Nanobody design against an HTH arsR-type domain-containing protein

The target was an HTH arsR-type domain-containing protein from Candidatus Bipolaricaulota: MTVEMDRASGYTSVVERGVMELAKACSALGNAERVRIISYLLARRGSHCGQIAGALGMSSSAFSYHLRLLEEAGLVKRNRNGRLHCLSLTPALEDLLSVGVRRTLAKEGTRWTRKSNAR

The starting nanobody, numbered sequentially along its chain, was: EVQLAESGGGLVEPGGSLRLSCAASGRVEGIGKMGWGRQAPGKQRELVATISYLGITTYVDSVKGRFTISRDNAKNTVYLQMNSLKPEDTAVYYCNAILSRFGSGSLTSWGQGTQVTVSS

Folding the sequences together gives this model.
Amino acid sequence: MTVEMDRASGYTSVVERGVMELAKACSALGNAERVRIISYLLARRGSHCGQIAGALGMSSSAFSYHLRLLEEAGLVKRNRNGRLHCLSLTPALEDLLSVGVRRTLAKEGTRWTRKSNAR
Amino acid sequence: EVQLAESGGGLVEPGGSLRLSCAASGRVEGIGKMGWGRQAPGKQRELVATISYLGITTYVDSVKGRFTISRDNAKNTVYLQMNSLKPEDTAVYYCNAILSRFGSGSLTSWGQGTQVTVSS
């Protein structure tokens, strides 16, 4: 059984990588707090880390932990704008969730963004 | 708007290999699924291979085992490695990208094409 020595075809390597990336992304969505972060970002794109943590009632350390898992799974990207970190979703979410589910989560997310604007 | 630029086409003998590249530019942040289609003379365009953002691939049966699609999300670039080329693979190859509109659907974009000719 010499399956891993089939290097003549990069095909096997690419297919296995895609399966592993999908599994990682599914695992990252298997947590309610991470789904709430995703829902927030679907409702308000490009949000800063402080805005999201505050709106969701997360401590800085809990938010940092969940964000790292989302970034490692390829679901969220972080960009700096001066001293602030802007977060945005990647298209990986489309590999996992239908348009209808994403629309439903976006509606849920508006509850958190309106809460931060109530003041 | 996204612009797609294909390269790597050419003339090759049967059994040979070519590697196509397609670089996306413009508003690339929402590019999800990418892929390759081809159109042979006198025929309709057919989808050849696709790759999702996370790397899940599909191929038409006629190219399975010979063609390999891959992508580099950091460069917004998709590649098609074409091995064991046959005269039947002669066509204009077009890059395809589907733009994500999170929560609202998606848009499709096609490149200008690159010629692949397999002939002795």

All structures and binding effects described here came from computational prediction, and none was measured.

The first round combined G32F in CDR1 with S100R in CDR3. Binder G32 grazed target P91, while S100 lay against P91 and hydrogen-bonded to target E94. Predicted binding was greatly reduced, with no reliable placement of the nanobody. Either large side chain may have crowded this surface, and the starting design remained the parent.

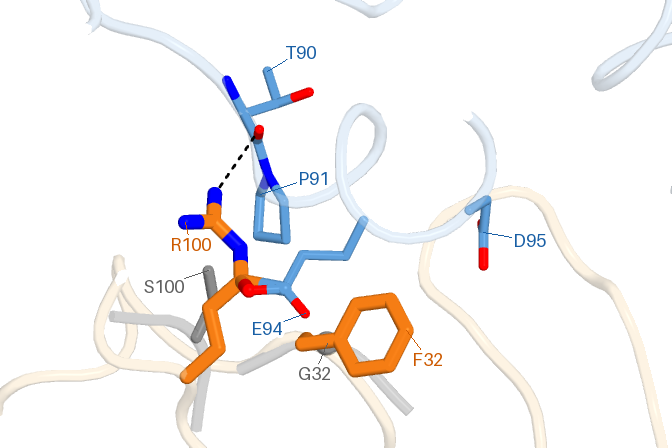
S100R and G32F near target P91 and E94, with old side chains gray, new ones orange and target residues blue. Here and below, any dashes link polar atoms that lie close in one sampled model; a bond that most other predictions lack is treated as absent in the text.

Round 2 tested G103V and S106D in CDR3. The glycine brushed target R102 and R103, and the serine had no lasting contact. The variant came out ahead in the prediction and became the parent. Valine rested against both arginines and made a backbone hydrogen bond to R103, while binder F102 gained one to target E94. D106 sat near the like charge of E94, so valine's packing seemed the likelier benefit, though neither swap was tested alone.

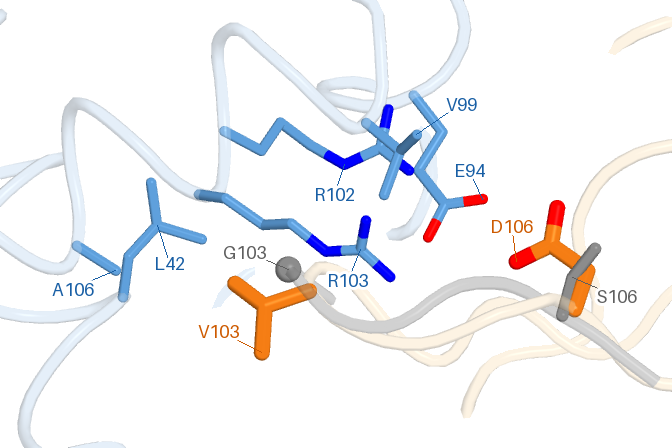
G103V and S106D with target E94, R102 and R103.

Round 3 introduced V103E and G105D, replacing that valine and a CDR3 glycine that skimmed target R103. The pair was predicted to bind worse. E103 kept the backbone bond but lost the packing against both arginines, and D105 found no steady partner. Nearby positive charge apparently did not compensate for the lost nonpolar contact.

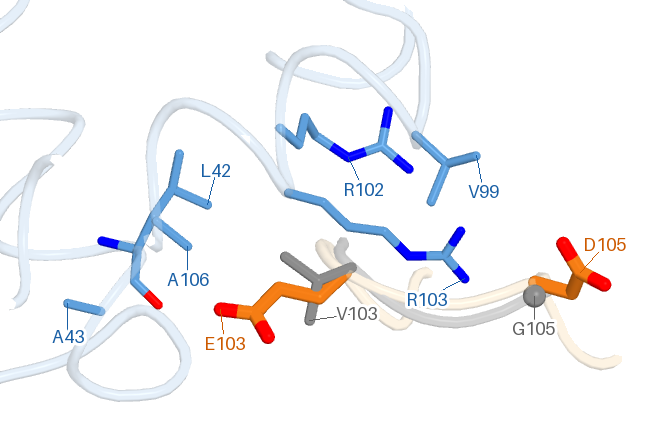
V103E and G105D with target R102 and R103.

In round 4, G30N changed a CDR1 residue at the edge of target P91, and S100Y replaced the serine bonded to target E94. Predicted binding was reduced. N30 remained peripheral, while tyrosine spread over target T90, P91, E94 and R102. Binder K33 gained a backbone bond to E94, but F102 lost its own, along with its T90 contact, suggesting that the added ring displaced its neighbor.

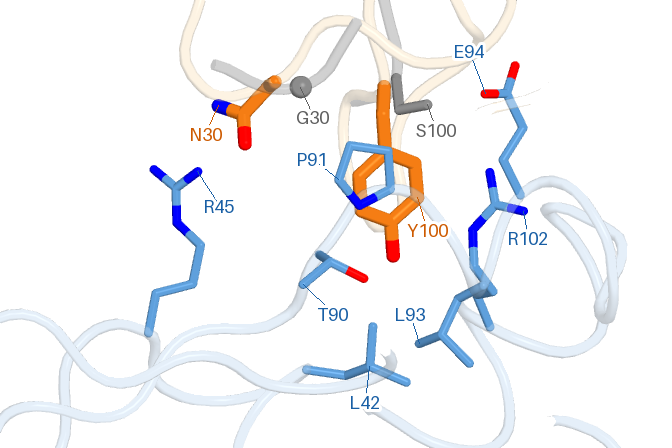
S100Y and G30N with target T90, P91, E94 and R102.

Round 5 paired L54W in CDR2 with F102I in CDR3. The leucine nestled among target E21, L22, A92 and D95, with a backbone bond to D95. The phenylalanine covered target L89 and T90, with backbone bonds to E94 and R102. The variant fell far behind in the prediction and had no dependable binding arrangement. Tryptophan may have been too large for the leucine's site, although both anchors had changed.

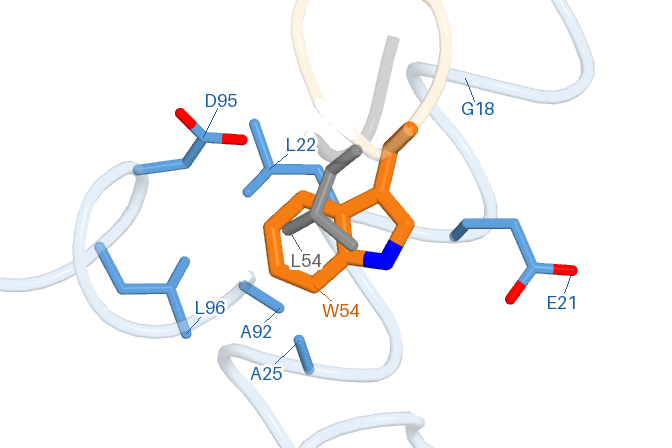
L54W among target E21, L22, A92 and D95.

Round 6 made Y53S and L54E in CDR2, replacing the same leucine and a tyrosine that lay across target T90, P91 and A92. These swaps were predicted to destabilize the complex severely, leaving its geometry uncertain. Plausibly, serine removed a broad packing surface while glutamate brought negative charge between target E21 and D95.

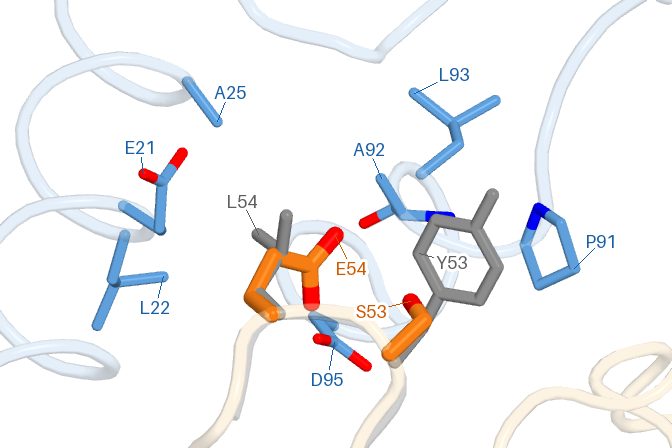
L54E and Y53S, overlaid on the parent's pose, near target E21, P91 and D95.

Round 7 tried S100N and S104T in CDR3. The first serine contacted target P91 and E94, and the second lightly touched target V99 and R103. The design was predicted to bind worse. Asparagine still hydrogen-bonded to E94 but left P91, and binder F102 lost its backbone bond to E94. With T104 still marginal, modest extra bulk at position 100 was the likelier cause.

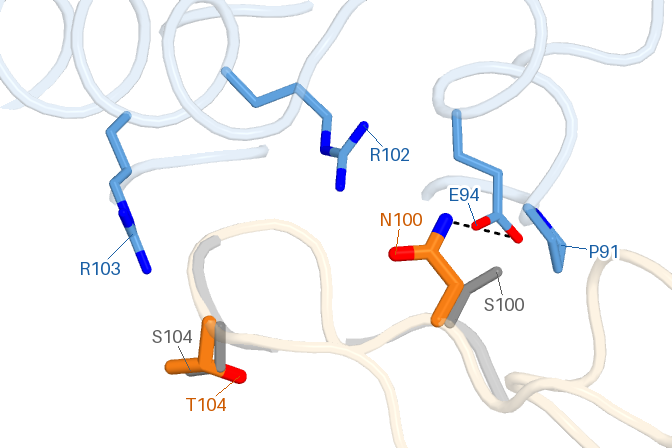
S100N and S104T with target P91, E94 and R103.

In round 8, G30Y replaced the glycine bordering target P91, and Y53E replaced the ring over target T90, P91 and A92. Predicted binding dropped sharply, and no convincing complex emerged. Trading that ring for an acid near target E94 and D95 could explain this, though the new bulk at position 30 may have contributed.

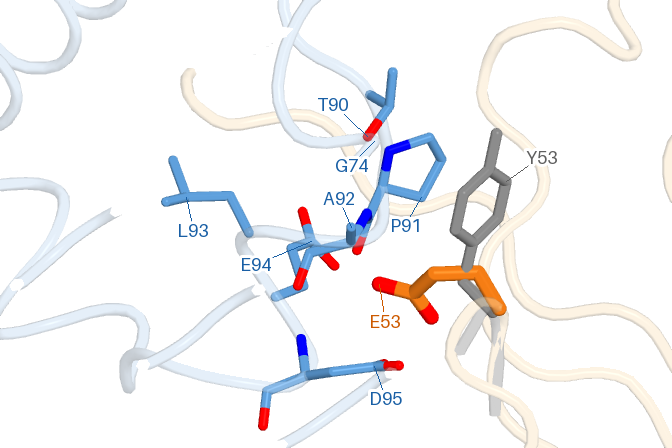
Y53E, overlaid on the parent's pose, near target T90, P91, A92 and D95.

Round 9 combined L54Y, at the site between target L22 and A92, with F102W, at the contact with target L89 and T90. The variant came out far behind in the prediction, without a trustworthy pose. Both residues had grown, and one or both sites probably lacked room.

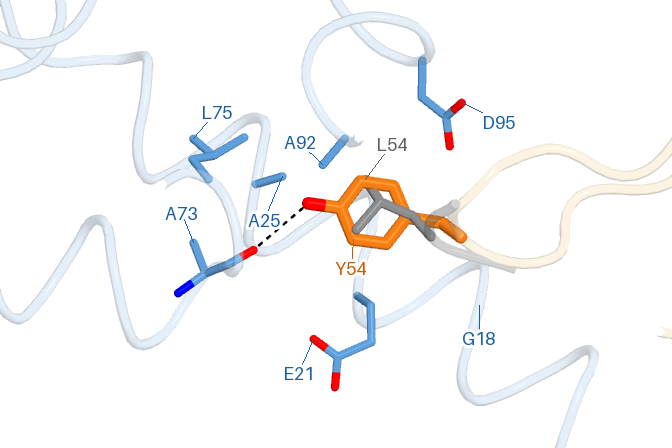
L54Y near target E21, A92 and D95.

Round 10 changed the same two anchors, with L54I beside target E21 and L22 and F102L beside target L89 and T90. Predicted binding was reduced. I54 retained L22, A92 and D95 but lost E21, and binder I56 slipped off target G18. L102 touched target L42 and L89 but gave up T90 and the backbone bond to E94. Side-chain shape thus appeared to matter as well as hydrophobicity.

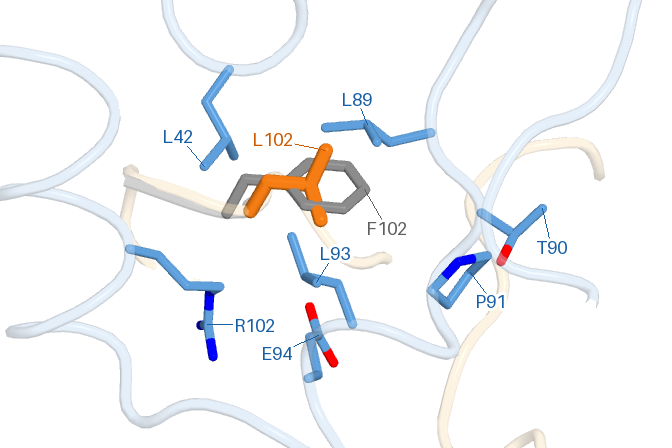
F102L with target L42, L89, T90 and E94.

Round 11 joined I51L, at a CDR2 residue that just reached target V14, with F102I, again replacing the ring on target L89 and T90. The pair was predicted to destabilize the complex. L51 had no persistent contact. I102 kept L89 and both backbone bonds but lost T90, and binder V103 stopped packing against target R103. Because a defined complex survived F102I here, L54W was probably the main disruption in round 5.

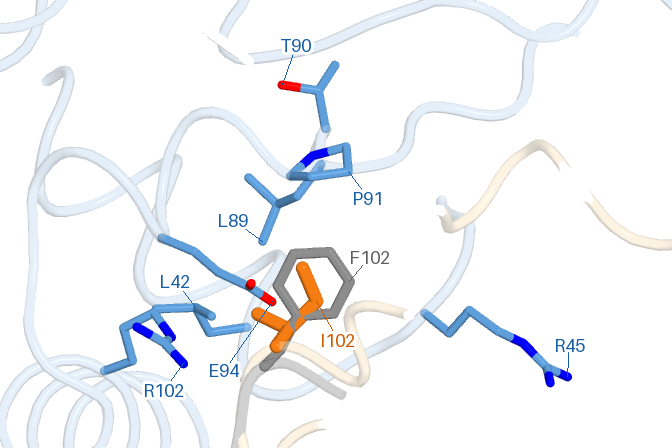
F102I with target L89, T90, E94 and R102.

Round 12 tested I56L in CDR2 and G105E in CDR3. The isoleucine sat against target helix residues G18, V19 and L22, and the glycine was at the fringe of target R103. Predicted binding improved, and both swaps passed into the new parent. The contacts were unchanged and did not explain the gain. A better leucine fit or a loose attraction between E105 and R103 was possible.

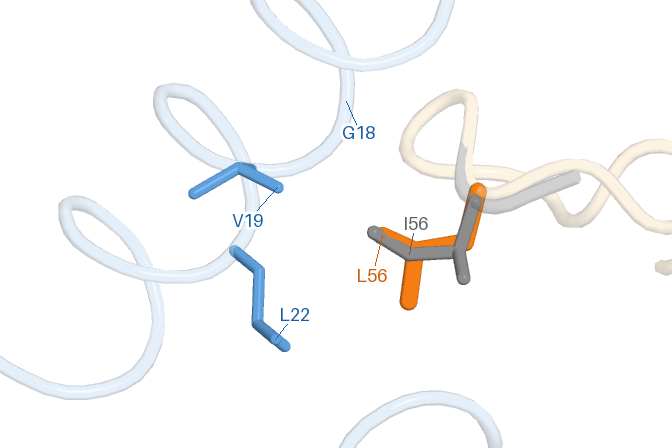
I56L against target G18, V19 and L22.

In round 13, G32W and E105A replaced binder residues that only grazed target P91 and R103, respectively. This variant came out behind in the prediction. Tryptophan met target P91 and E94 and hydrogen-bonded to D95, but binder Y53 lost a backbone bond to D95, and A105 made no steady contact. The new ring may have gained its contacts at the expense of CDR2.

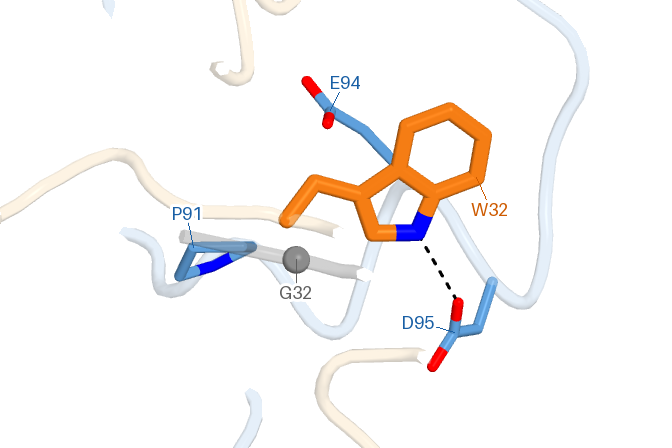
G32W with target P91, E94 and D95.

Round 14 brought I31V in CDR1, where isoleucine brushed target P91, and S100A, removing the hydroxyl bonded to target E94. The design was predicted to bind better and became the parent. V31 stayed peripheral, and alanine still fitted against P91 and E94. The hydrogen bond was apparently dispensable, and small size seemed more important at position 100, although the swaps were not separated.

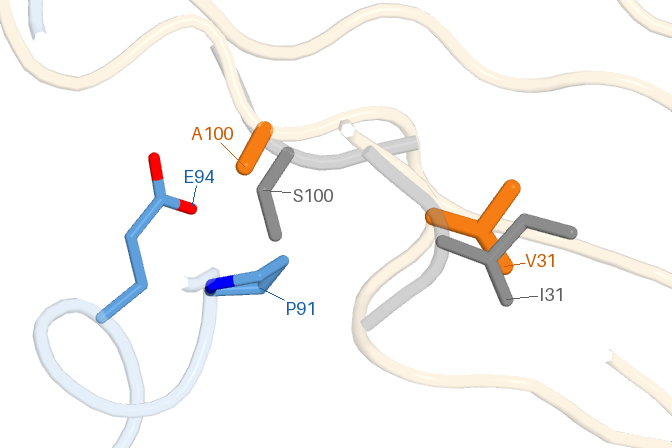
S100A and I31V with target P91 and E94.

Round 15 paired Y59S, at a CDR2 position with no stable target contact, with F102D. In this parent, the phenylalanine contacted target L42, G46, L89 and T90. Predicted binding was greatly reduced. S59 stayed clear of the target, and binder V103 gained packing against target R102. Aspartate preserved both backbone bonds but packed only against L42 and lay near the like charge of target E94, so lost nonpolar contact and repulsion probably both contributed.

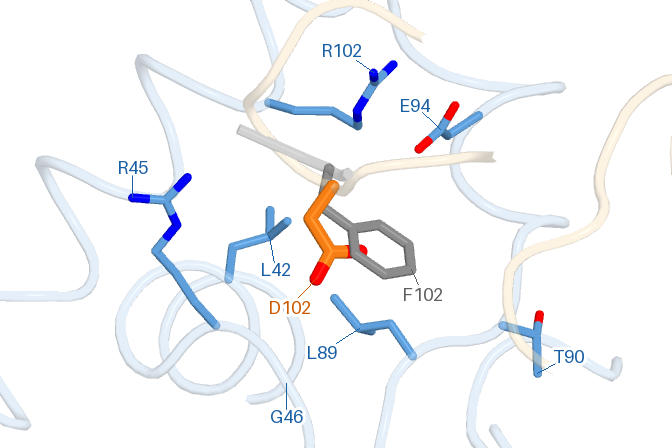
F102D with target L42, G46, L89, T90 and E94.

Round 16 made A100S and D106V, replacing the alanine against target P91 and E94 and the aspartate close to E94. The variant was predicted to bind worse. Serine recovered its hydrogen bond, V106 had no lasting contact, and binder E29 gained a salt bridge to target R45, but binder F102 lost target G46. The result agreed with a preference for alanine at position 100, though D106 may have helped in a way the contacts did not show.

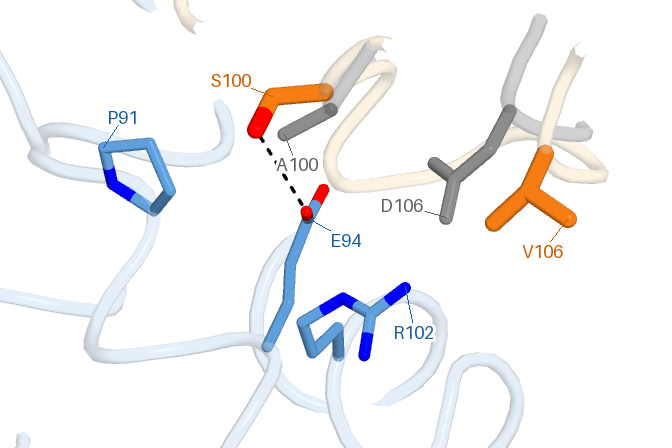
A100S and D106V with target P91, E94 and R102.

Round 17 combined L54A, shortening the leucine between target L22 and A92, with V103H, replacing the valine against target R103. The swaps were predicted to destabilize the complex greatly, and no reliable pose was found. Alanine probably left the leucine's site underfilled, while histidine may have fitted poorly beside the arginine.

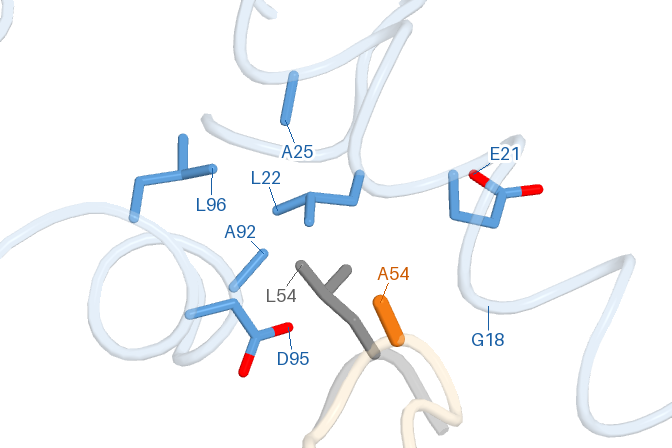
L54A among target E21, L22, A92 and D95.

The best design was therefore that of round 14, carrying I31V, I56L, S100A, G103V, G105E and S106D. It came out far ahead of the start in the prediction, with a confidently modelled interface.

Its sequence was: EVQLAESGGGLVEPGGSLRLSCAASGRVEGVGKMGWGRQAPGKQRELVATISYLGLTTYVDSVKGRFTISRDNAKNTVYLQMNSLKPEDTAVYYCNAILARFVSEDLTSWGQGTQVTVSS

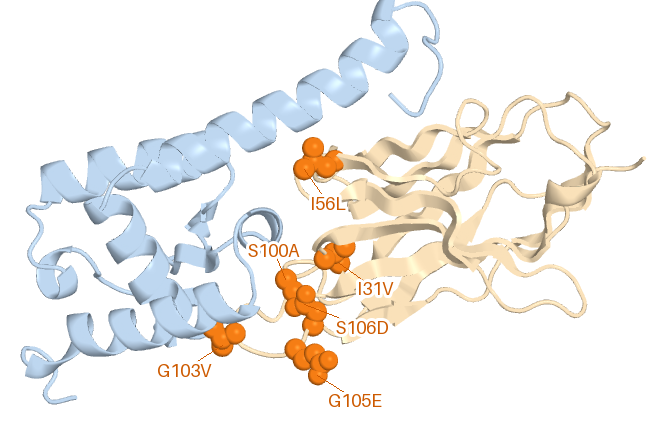
The final complex, with the target pale blue, the binder pale orange and side chains changed from the start shown as orange spheres.

For this target, the predictions favored nonpolar packing supported by backbone hydrogen bonds. In CDR2, that meant the ring of Y53 over target T90, P91 and A92, leucine at 54 between target L22 and A92, and an aliphatic residue at 56, leucine in the best design, against target G18 and L22. The S52 side chain and the backbones of Y53 and L54 bonded to target D95. In CDR3, they favored a small residue at 100 against target P91 and E94, phenylalanine at 102 across target L42, G46, L89 and T90, and valine at 103 against target R103. Backbone bonds from binder positions 101 to 103 engaged target E94, R102 and R103.

Because every swap came paired, individual preferences remained inferences. The predictions disfavored enlarging positions 30, 32 or 100, resizing or reshaping L54 or F102, and placing acids at 53, 54, 102 or 103. Acids were accommodated at the more peripheral positions 105 and 106, and new contacts did not pay when they came with the loss of established ones.